Engineer: What surface does this nanobody cover on its target, the bacterial hydrogenase maturation factor HypA?

The target sequence is: MHEMALAQSIMDIVEQEMTRHGATRVSLIRLQVGEFTAVVPESLAFCFEVMTKGTPFEGVKLELNPVPLTGRCQGCGKEFKIRDYHFICPQCESKDIETIAGKELLVKEIEAE

The starting nanobody is: QVQLVESGGGSVQAGGSLRLSCAASGKTFSIVIMGWFRQAPGKEREGVAALPTGRDITYYADSVKGRFTVSLDNAKNTVYLQMNSLKPEDTALYYCAALLERLLDDGYYTYEWYWGQGTQVTVSA

Structure prediction before any mutation:
């Protein structure tokens, strides 16, 4: 499952931060999740519950901020929300669009002890 | 904010069937997953079966696939677990669980599990 692999990756990142700060338990993880990642938030939360029993993450609260897919037209410079994956500038109809947000999966904050 | 009431546990012989029910009450509009976990003596709690309230995709533990069926009555906020071909290793305390989604003031969504008190299933050899 895509979300199980992501959950493991997130835990690996957070464990590295725990080691740097001498923490032994995590109570909160905050994520920014880009629209283009296609992550299903409740599936990710379910994966955490199934995978974390008996680990430093047991009982961890998960908080997610969805980040819209946003582009910049390389022709006219307009920044716009990309709807339905239509990579076309709404101002000049250029198809030369740079994605500037919505691809990220970032650990923004942890609370650890 | 959400209360979960399980029923349907009991004792059966190996090969038998049981049907568990769990009704949710309270702020049920926030529920995004309902399902079942179990814990056998001396073992870690494990996921058994679950399904999202707005999607068809279901989860089953490998050990119960083909024998257990989870279903949801959204109108009643009630999740069911049909357990067929029961084995002694299915003996455990079965917990109903609900995952709630809430929007926070800063635009983050939070996800929190709520648990029932559990209903015992005992399968004799």

Analyst: It covers a helix carrying target Glu42, Phe46 and Glu49, and neighbouring strands that include Arg30 and Lys61 through Pro66. Numbering is sequential along each chain, with no antibody scheme. Every structure and binding effect here is computed rather than measured. Each mutant is compared with its parent, the best design so far.

Engineer: Say whether valine in place of Gly107, in the binder's CDR3 loop, raises predicted binding.

Analyst: It doesn't; it lowers it sharply. Glycine only brushes target Leu64, Asn65 and Pro66, and the mutant has no reliably modelled placement, so there are no new contacts to read. The loop may need glycine's small size or backbone freedom.

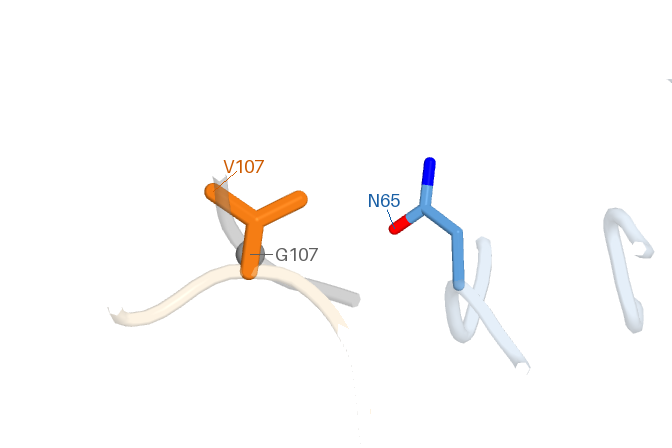
Valine in place of Gly107 near target Asn65, with the old side chain gray, the new one orange and target residues blue. These views use one predicted model apiece and draw its polar contacts as dashes; some don't hold up in repeat predictions, and the text doesn't count them.

Engineer: Good or bad for predicted binding: arginine in place of Thr110, in CDR3?

Analyst: Good, and this mutant becomes the parent. Threonine rests against target Glu63; arginine keeps that contact and adds a salt bridge to it. Pairing opposite charges probably explains the gain, which comes even though binder Ile33 loses contact with target Phe46.

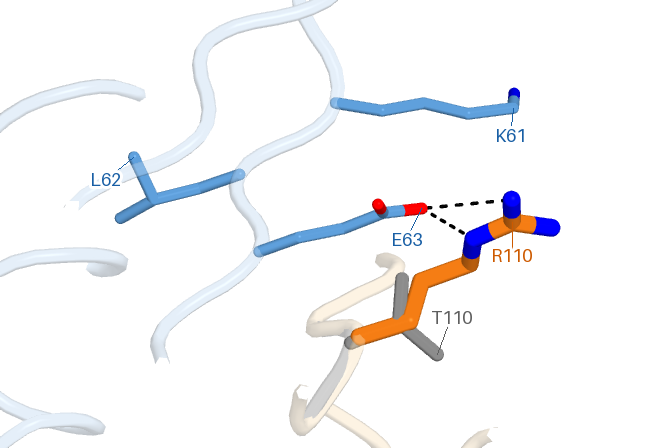
Arginine in place of Thr110, with target Lys61, Leu62 and Glu63.

Engineer: Classify the modelled effect on affinity of lysine in place of Arg110: enhancing, neutral or detrimental?

Analyst: Detrimental, so arginine stays. Lysine still touches target Glu63 but makes no salt bridge, and the return of binder Ile33 to target Phe46 doesn't compensate. Positive charge alone seems insufficient; arginine's longer reach and broad charged tip may matter.

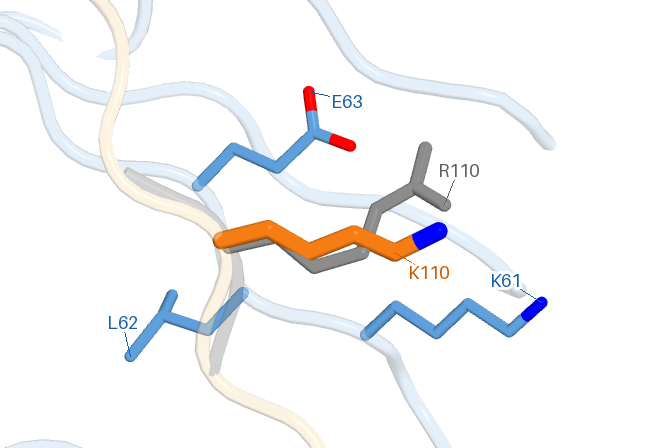
Lysine in place of Arg110, with target Lys61, Leu62 and Glu63.

Engineer: Does arginine in place of Tyr109, in CDR3, raise predicted binding?

Analyst: It doesn't; it lowers it. The backbone hydrogen bond to target Leu64 survives, but the packing against target Pro66 goes. Aromatic rings sit well against proline, so that loss is a plausible cause.

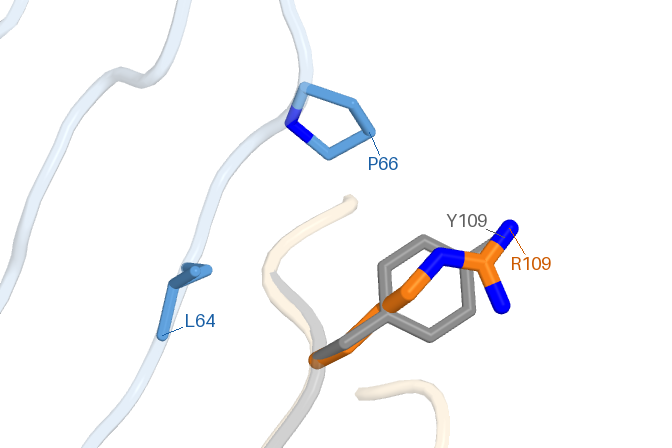
Arginine in place of Tyr109, with target Leu64 and Pro66.

Engineer: Is phenylalanine in place of Tyr111, also in CDR3, good or bad for computed binding?

Analyst: Neither, and the parent stays. Both rings contact target Pro41 and Leu64, and both backbones hydrogen-bond to target Leu62. Phenylalanine also meets target Glu42 and Ala45, and binder Ile33 regains target Phe46, without clear benefit. The tyrosine hydroxyl appears dispensable.

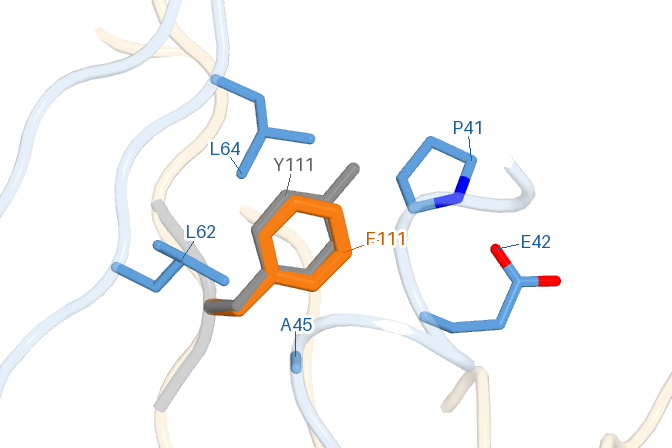
Phenylalanine in place of Tyr111, with target Pro41, Glu42, Ala45, Leu62 and Leu64.

Engineer: Is isoleucine in place of Gly107 enhancing, neutral or detrimental for predicted affinity?

Analyst: Detrimental. Like glycine, it only grazes target Leu64, Asn65 and Pro66. Binder Arg45 gains contact with target Lys53, but binder Leu104 leaves target Glu63, and binder Asp106 loses its salt bridge to target Arg30. The branched side chain may be disturbing the surrounding loop.

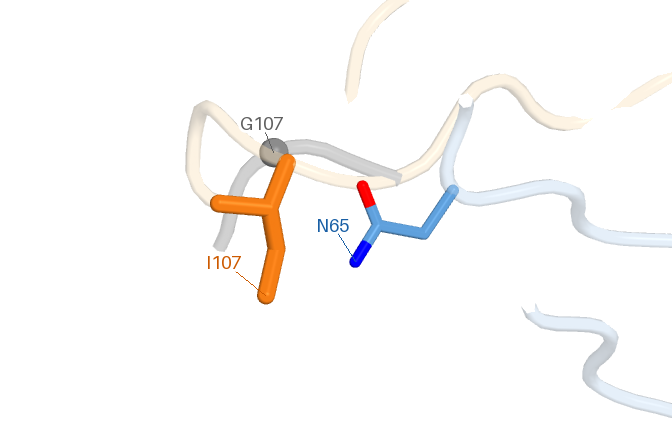
Isoleucine in place of Gly107, near target Asn65.

Engineer: Say whether predicted binding rises with isoleucine in place of Tyr59, in CDR2, together with asparagine in place of Tyr109.

Analyst: It doesn't; it falls steeply. In the parent, binder Tyr59 lies against target Phe46, while binder Tyr109 touches target Pro66 and pairs its backbone with target Leu64. The mutant yields no trustworthy bound arrangement. Losing both rings may remove too much packing, but neither replacement can be blamed separately.

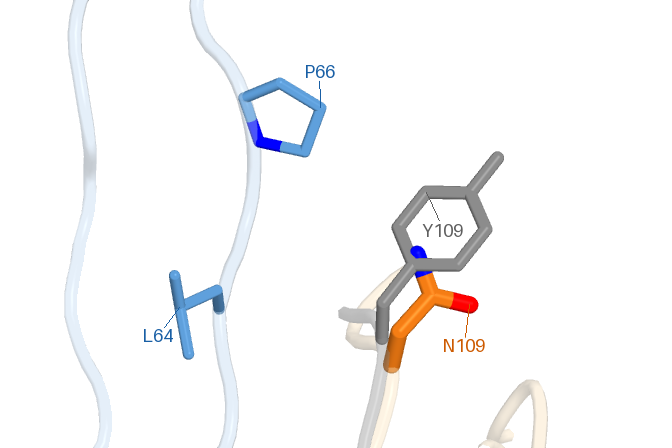
Asparagine in place of Tyr109, with target Leu64 and Pro66.

Engineer: Good or bad for modelled binding: isoleucine in place of Ala50, in CDR2?

Analyst: Neither good nor bad, so alanine stays. Either side chain touches target Phe46, while binder Phe37, in the framework, loses contact with target Val50. The extra hydrophobic bulk seems tolerated but unrewarded.

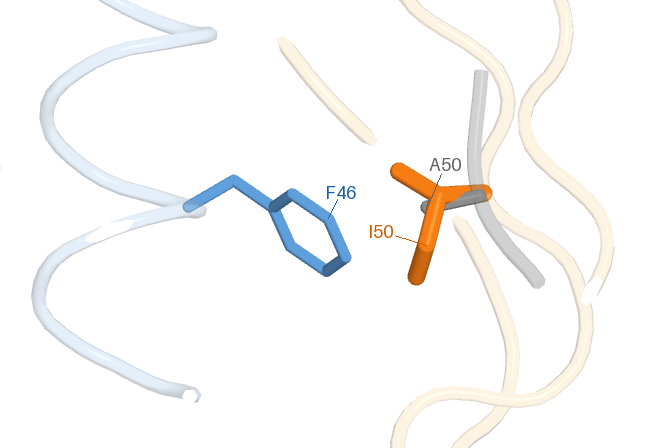
Isoleucine in place of Ala50, beside target Phe46.

Engineer: Classify the predicted effect on affinity of serine in place of Phe29, in CDR1, with arginine in place of Gly54, in CDR2.

Analyst: Enhancing, and both pass into the new parent. Binder position 29 has no lasting target contact before or after. Gly54 has none either, but arginine there forms a salt bridge with target Glu42, and binder Ile33 regains target Phe46. The charge pair is a plausible contributor, though neither replacement is tested alone.

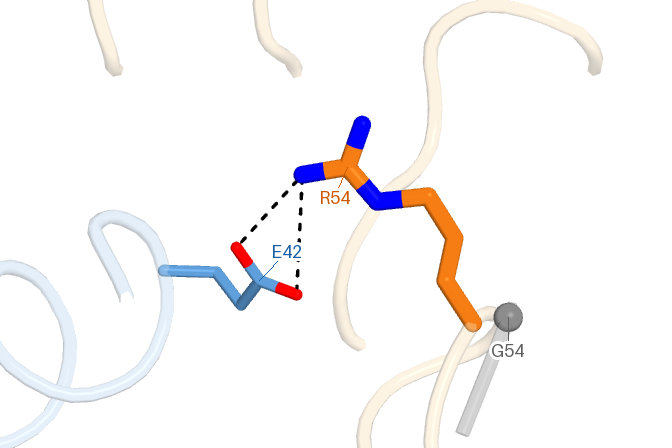
Arginine in place of Gly54, with target Glu42.

Engineer: Does isoleucine in place of Tyr108, in CDR3, raise expected binding?

Analyst: It doesn't; it lowers it greatly. Tyrosine spans target Arg30, Glu63, Leu64 and Asn65, and isoleucine keeps all but Leu64. Binder Leu104 also loses target Glu63, and the bridge from binder Asp106 to target Arg30 breaks. The broad ring may both cover the strands and brace its own loop.

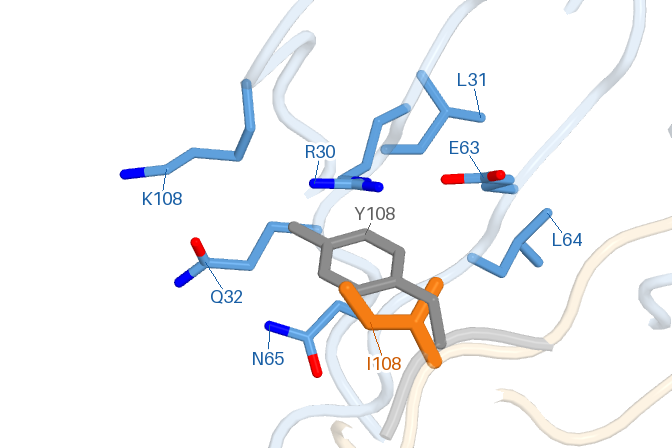
Isoleucine in place of Tyr108, with target residues including Arg30, Glu63, Leu64 and Asn65.

Engineer: On the present parent, is isoleucine in place of Gly107 good or bad for predicted binding?

Analyst: Bad, by a wide margin. Isoleucine now settles against target Asn65, whereas glycine skims target Leu64 through Pro66. Those contacts don't explain the drop. Both valine and isoleucine branch close to the backbone, so strain on the loop's shape would fit every mutant here.

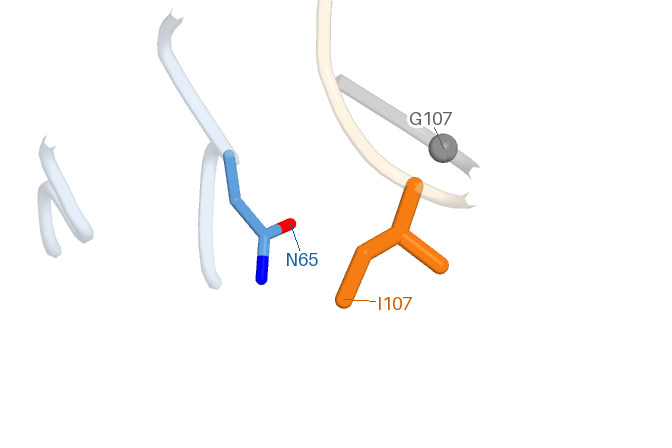
Isoleucine in place of Gly107, beside target Asn65.

Engineer: Enhancing, neutral or detrimental for computed affinity: arginine in place of Tyr108?

Analyst: Strongly detrimental. Where tyrosine covers target Arg30 and Glu63 through Asn65, this mutant can't be placed on the target with confidence. Repulsion from target Arg30 is possible, but uncharged isoleucine also fares badly, so loss of the ring is the simpler inference.

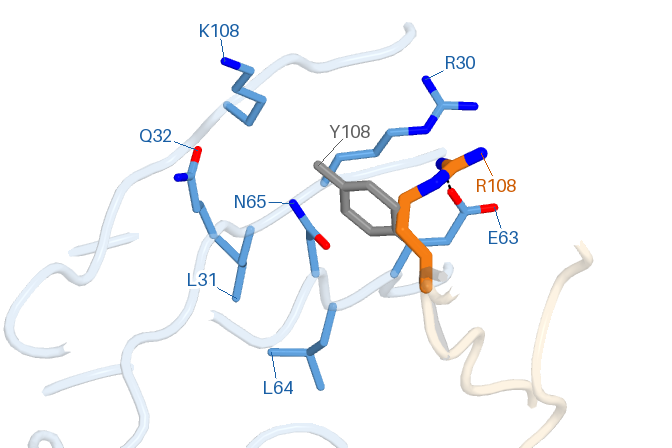
Arginine in place of Tyr108, with target residues including Arg30, Glu63, Leu64 and Asn65.

Engineer: Say whether tyrosine in place of Ile33, in CDR1, raises predicted binding.

Analyst: It doesn't; the prediction is about flat, and the parent stays. Both side chains contact target Glu42 and Phe46. There seems to be room for a ring, but no advantage in one.

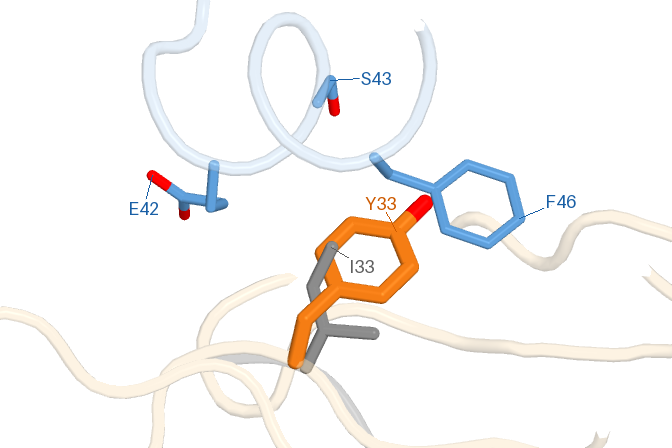
Tyrosine in place of Ile33, with target Glu42, Ser43 and Phe46.

Engineer: Good or bad for modelled binding: valine in place of Ile33?

Analyst: Bad. Valine keeps the contact with target Glu42 but loses target Phe46. One carbon smaller than isoleucine, it is probably too short to help bury that hydrophobic ring.

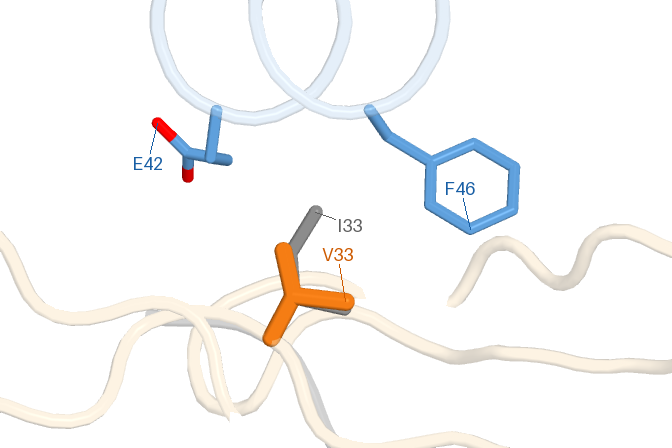
Valine in place of Ile33, with target Glu42 and Phe46.

Engineer: How would you classify the predicted effect on affinity of leucine in place of Ile33?

Analyst: Enhancing, and this becomes the parent. Leucine touches target Glu42 and Phe46, as isoleucine does. Elsewhere, binder Pro52 gains contact with target Glu42 and binder Glu112 forms a salt bridge with target Lys61, while binder Tyr111 loses target Ala45. Moving the branch point outward may let the whole interface seat better.

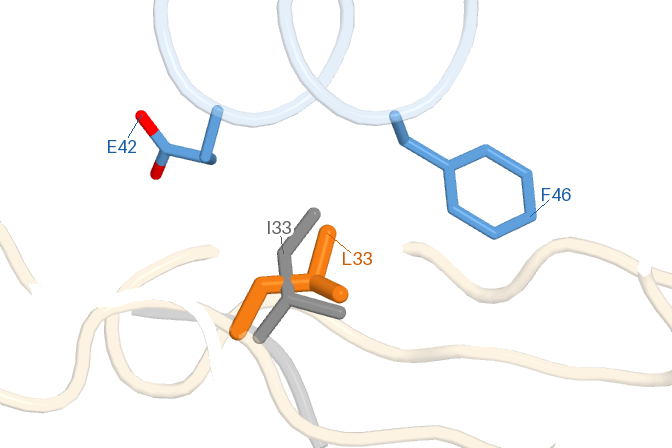
Leucine in place of Ile33, with target Glu42 and Phe46.

Engineer: Does predicted binding rise with arginine in place of Tyr109 plus phenylalanine in place of Tyr111?

Analyst: It doesn't; it falls. The backbone hydrogen bonds to target Leu64 and Leu62 persist, arginine here keeps contact with target Pro66, and phenylalanine adds target Ala45 to Pro41 and Leu64. However, the salt bridges from binder Arg54 to target Glu42 and binder Glu112 to target Lys61 disappear. The single replacements on an earlier parent point to Arg109 as the likelier cause.

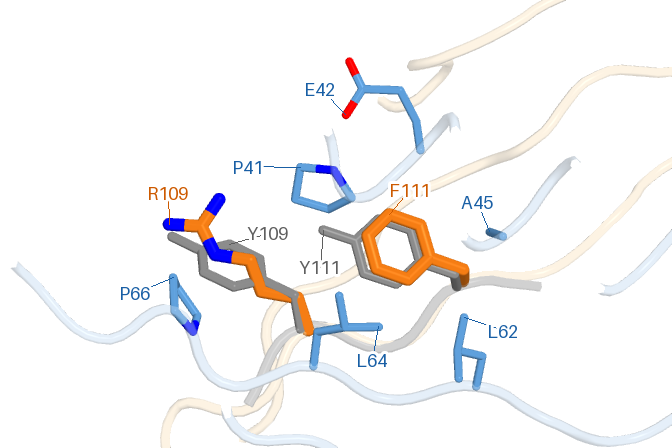
Arginine in place of Tyr109 and phenylalanine in place of Tyr111, with target Pro41, Glu42, Ala45, Leu62, Leu64 and Pro66.

Engineer: Which design is best overall?

Analyst: The one with serine in place of Phe29, leucine in place of Ile33, and arginine in place of both Gly54 and Thr110. It is predicted to bind far better than the start, and its interface is modelled with confidence.

Its sequence is: QVQLVESGGGSVQAGGSLRLSCAASGKTSSIVLMGWFRQAPGKEREGVAALPTRRDITYYADSVKGRFTVSLDNAKNTVYLQMNSLKPEDTALYYCAALLERLLDDGYYRYEWYWGQGTQVTVSA

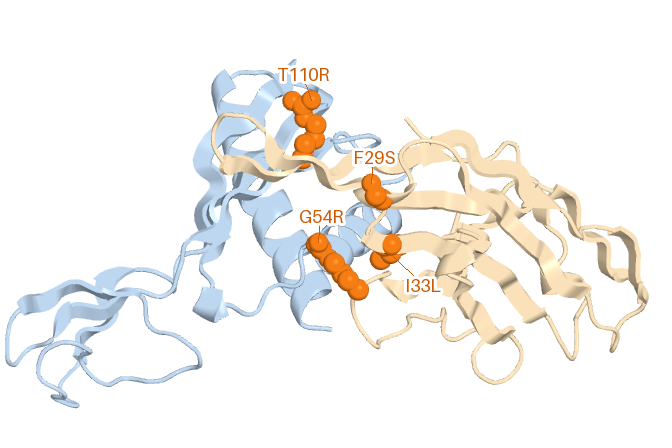
The whole final complex, with the target pale blue, the binder pale orange and side chains that differ from the start as orange spheres.

Engineer: What does this target want from a binder?

Analyst: The predictions favor hydrophobic cover on the helix, with complementary charges nearby. Binder Leu33, Phe37, Ala50, Tyr59 and Trp113 surround target Phe46, and leucine does best of the residues tried at 33. Target Glu63 prefers arginine at binder position 110. Binder Arg54 pairs with target Glu42, though its benefit is seen only alongside Ser29. Binder Arg45, Asp106 and Glu112 bridge to target Glu49, Arg30 and Lys61, respectively.

Along the strands, the predictions favor glycine at binder position 107, tyrosines at 108 and 109, and tyrosine or phenylalanine at 111, with backbone hydrogen bonds to target Leu62 and Leu64. They argue against valine or isoleucine at 107, giving up the ring at 108 or 109, lysine at 110, and shortening 33 to valine.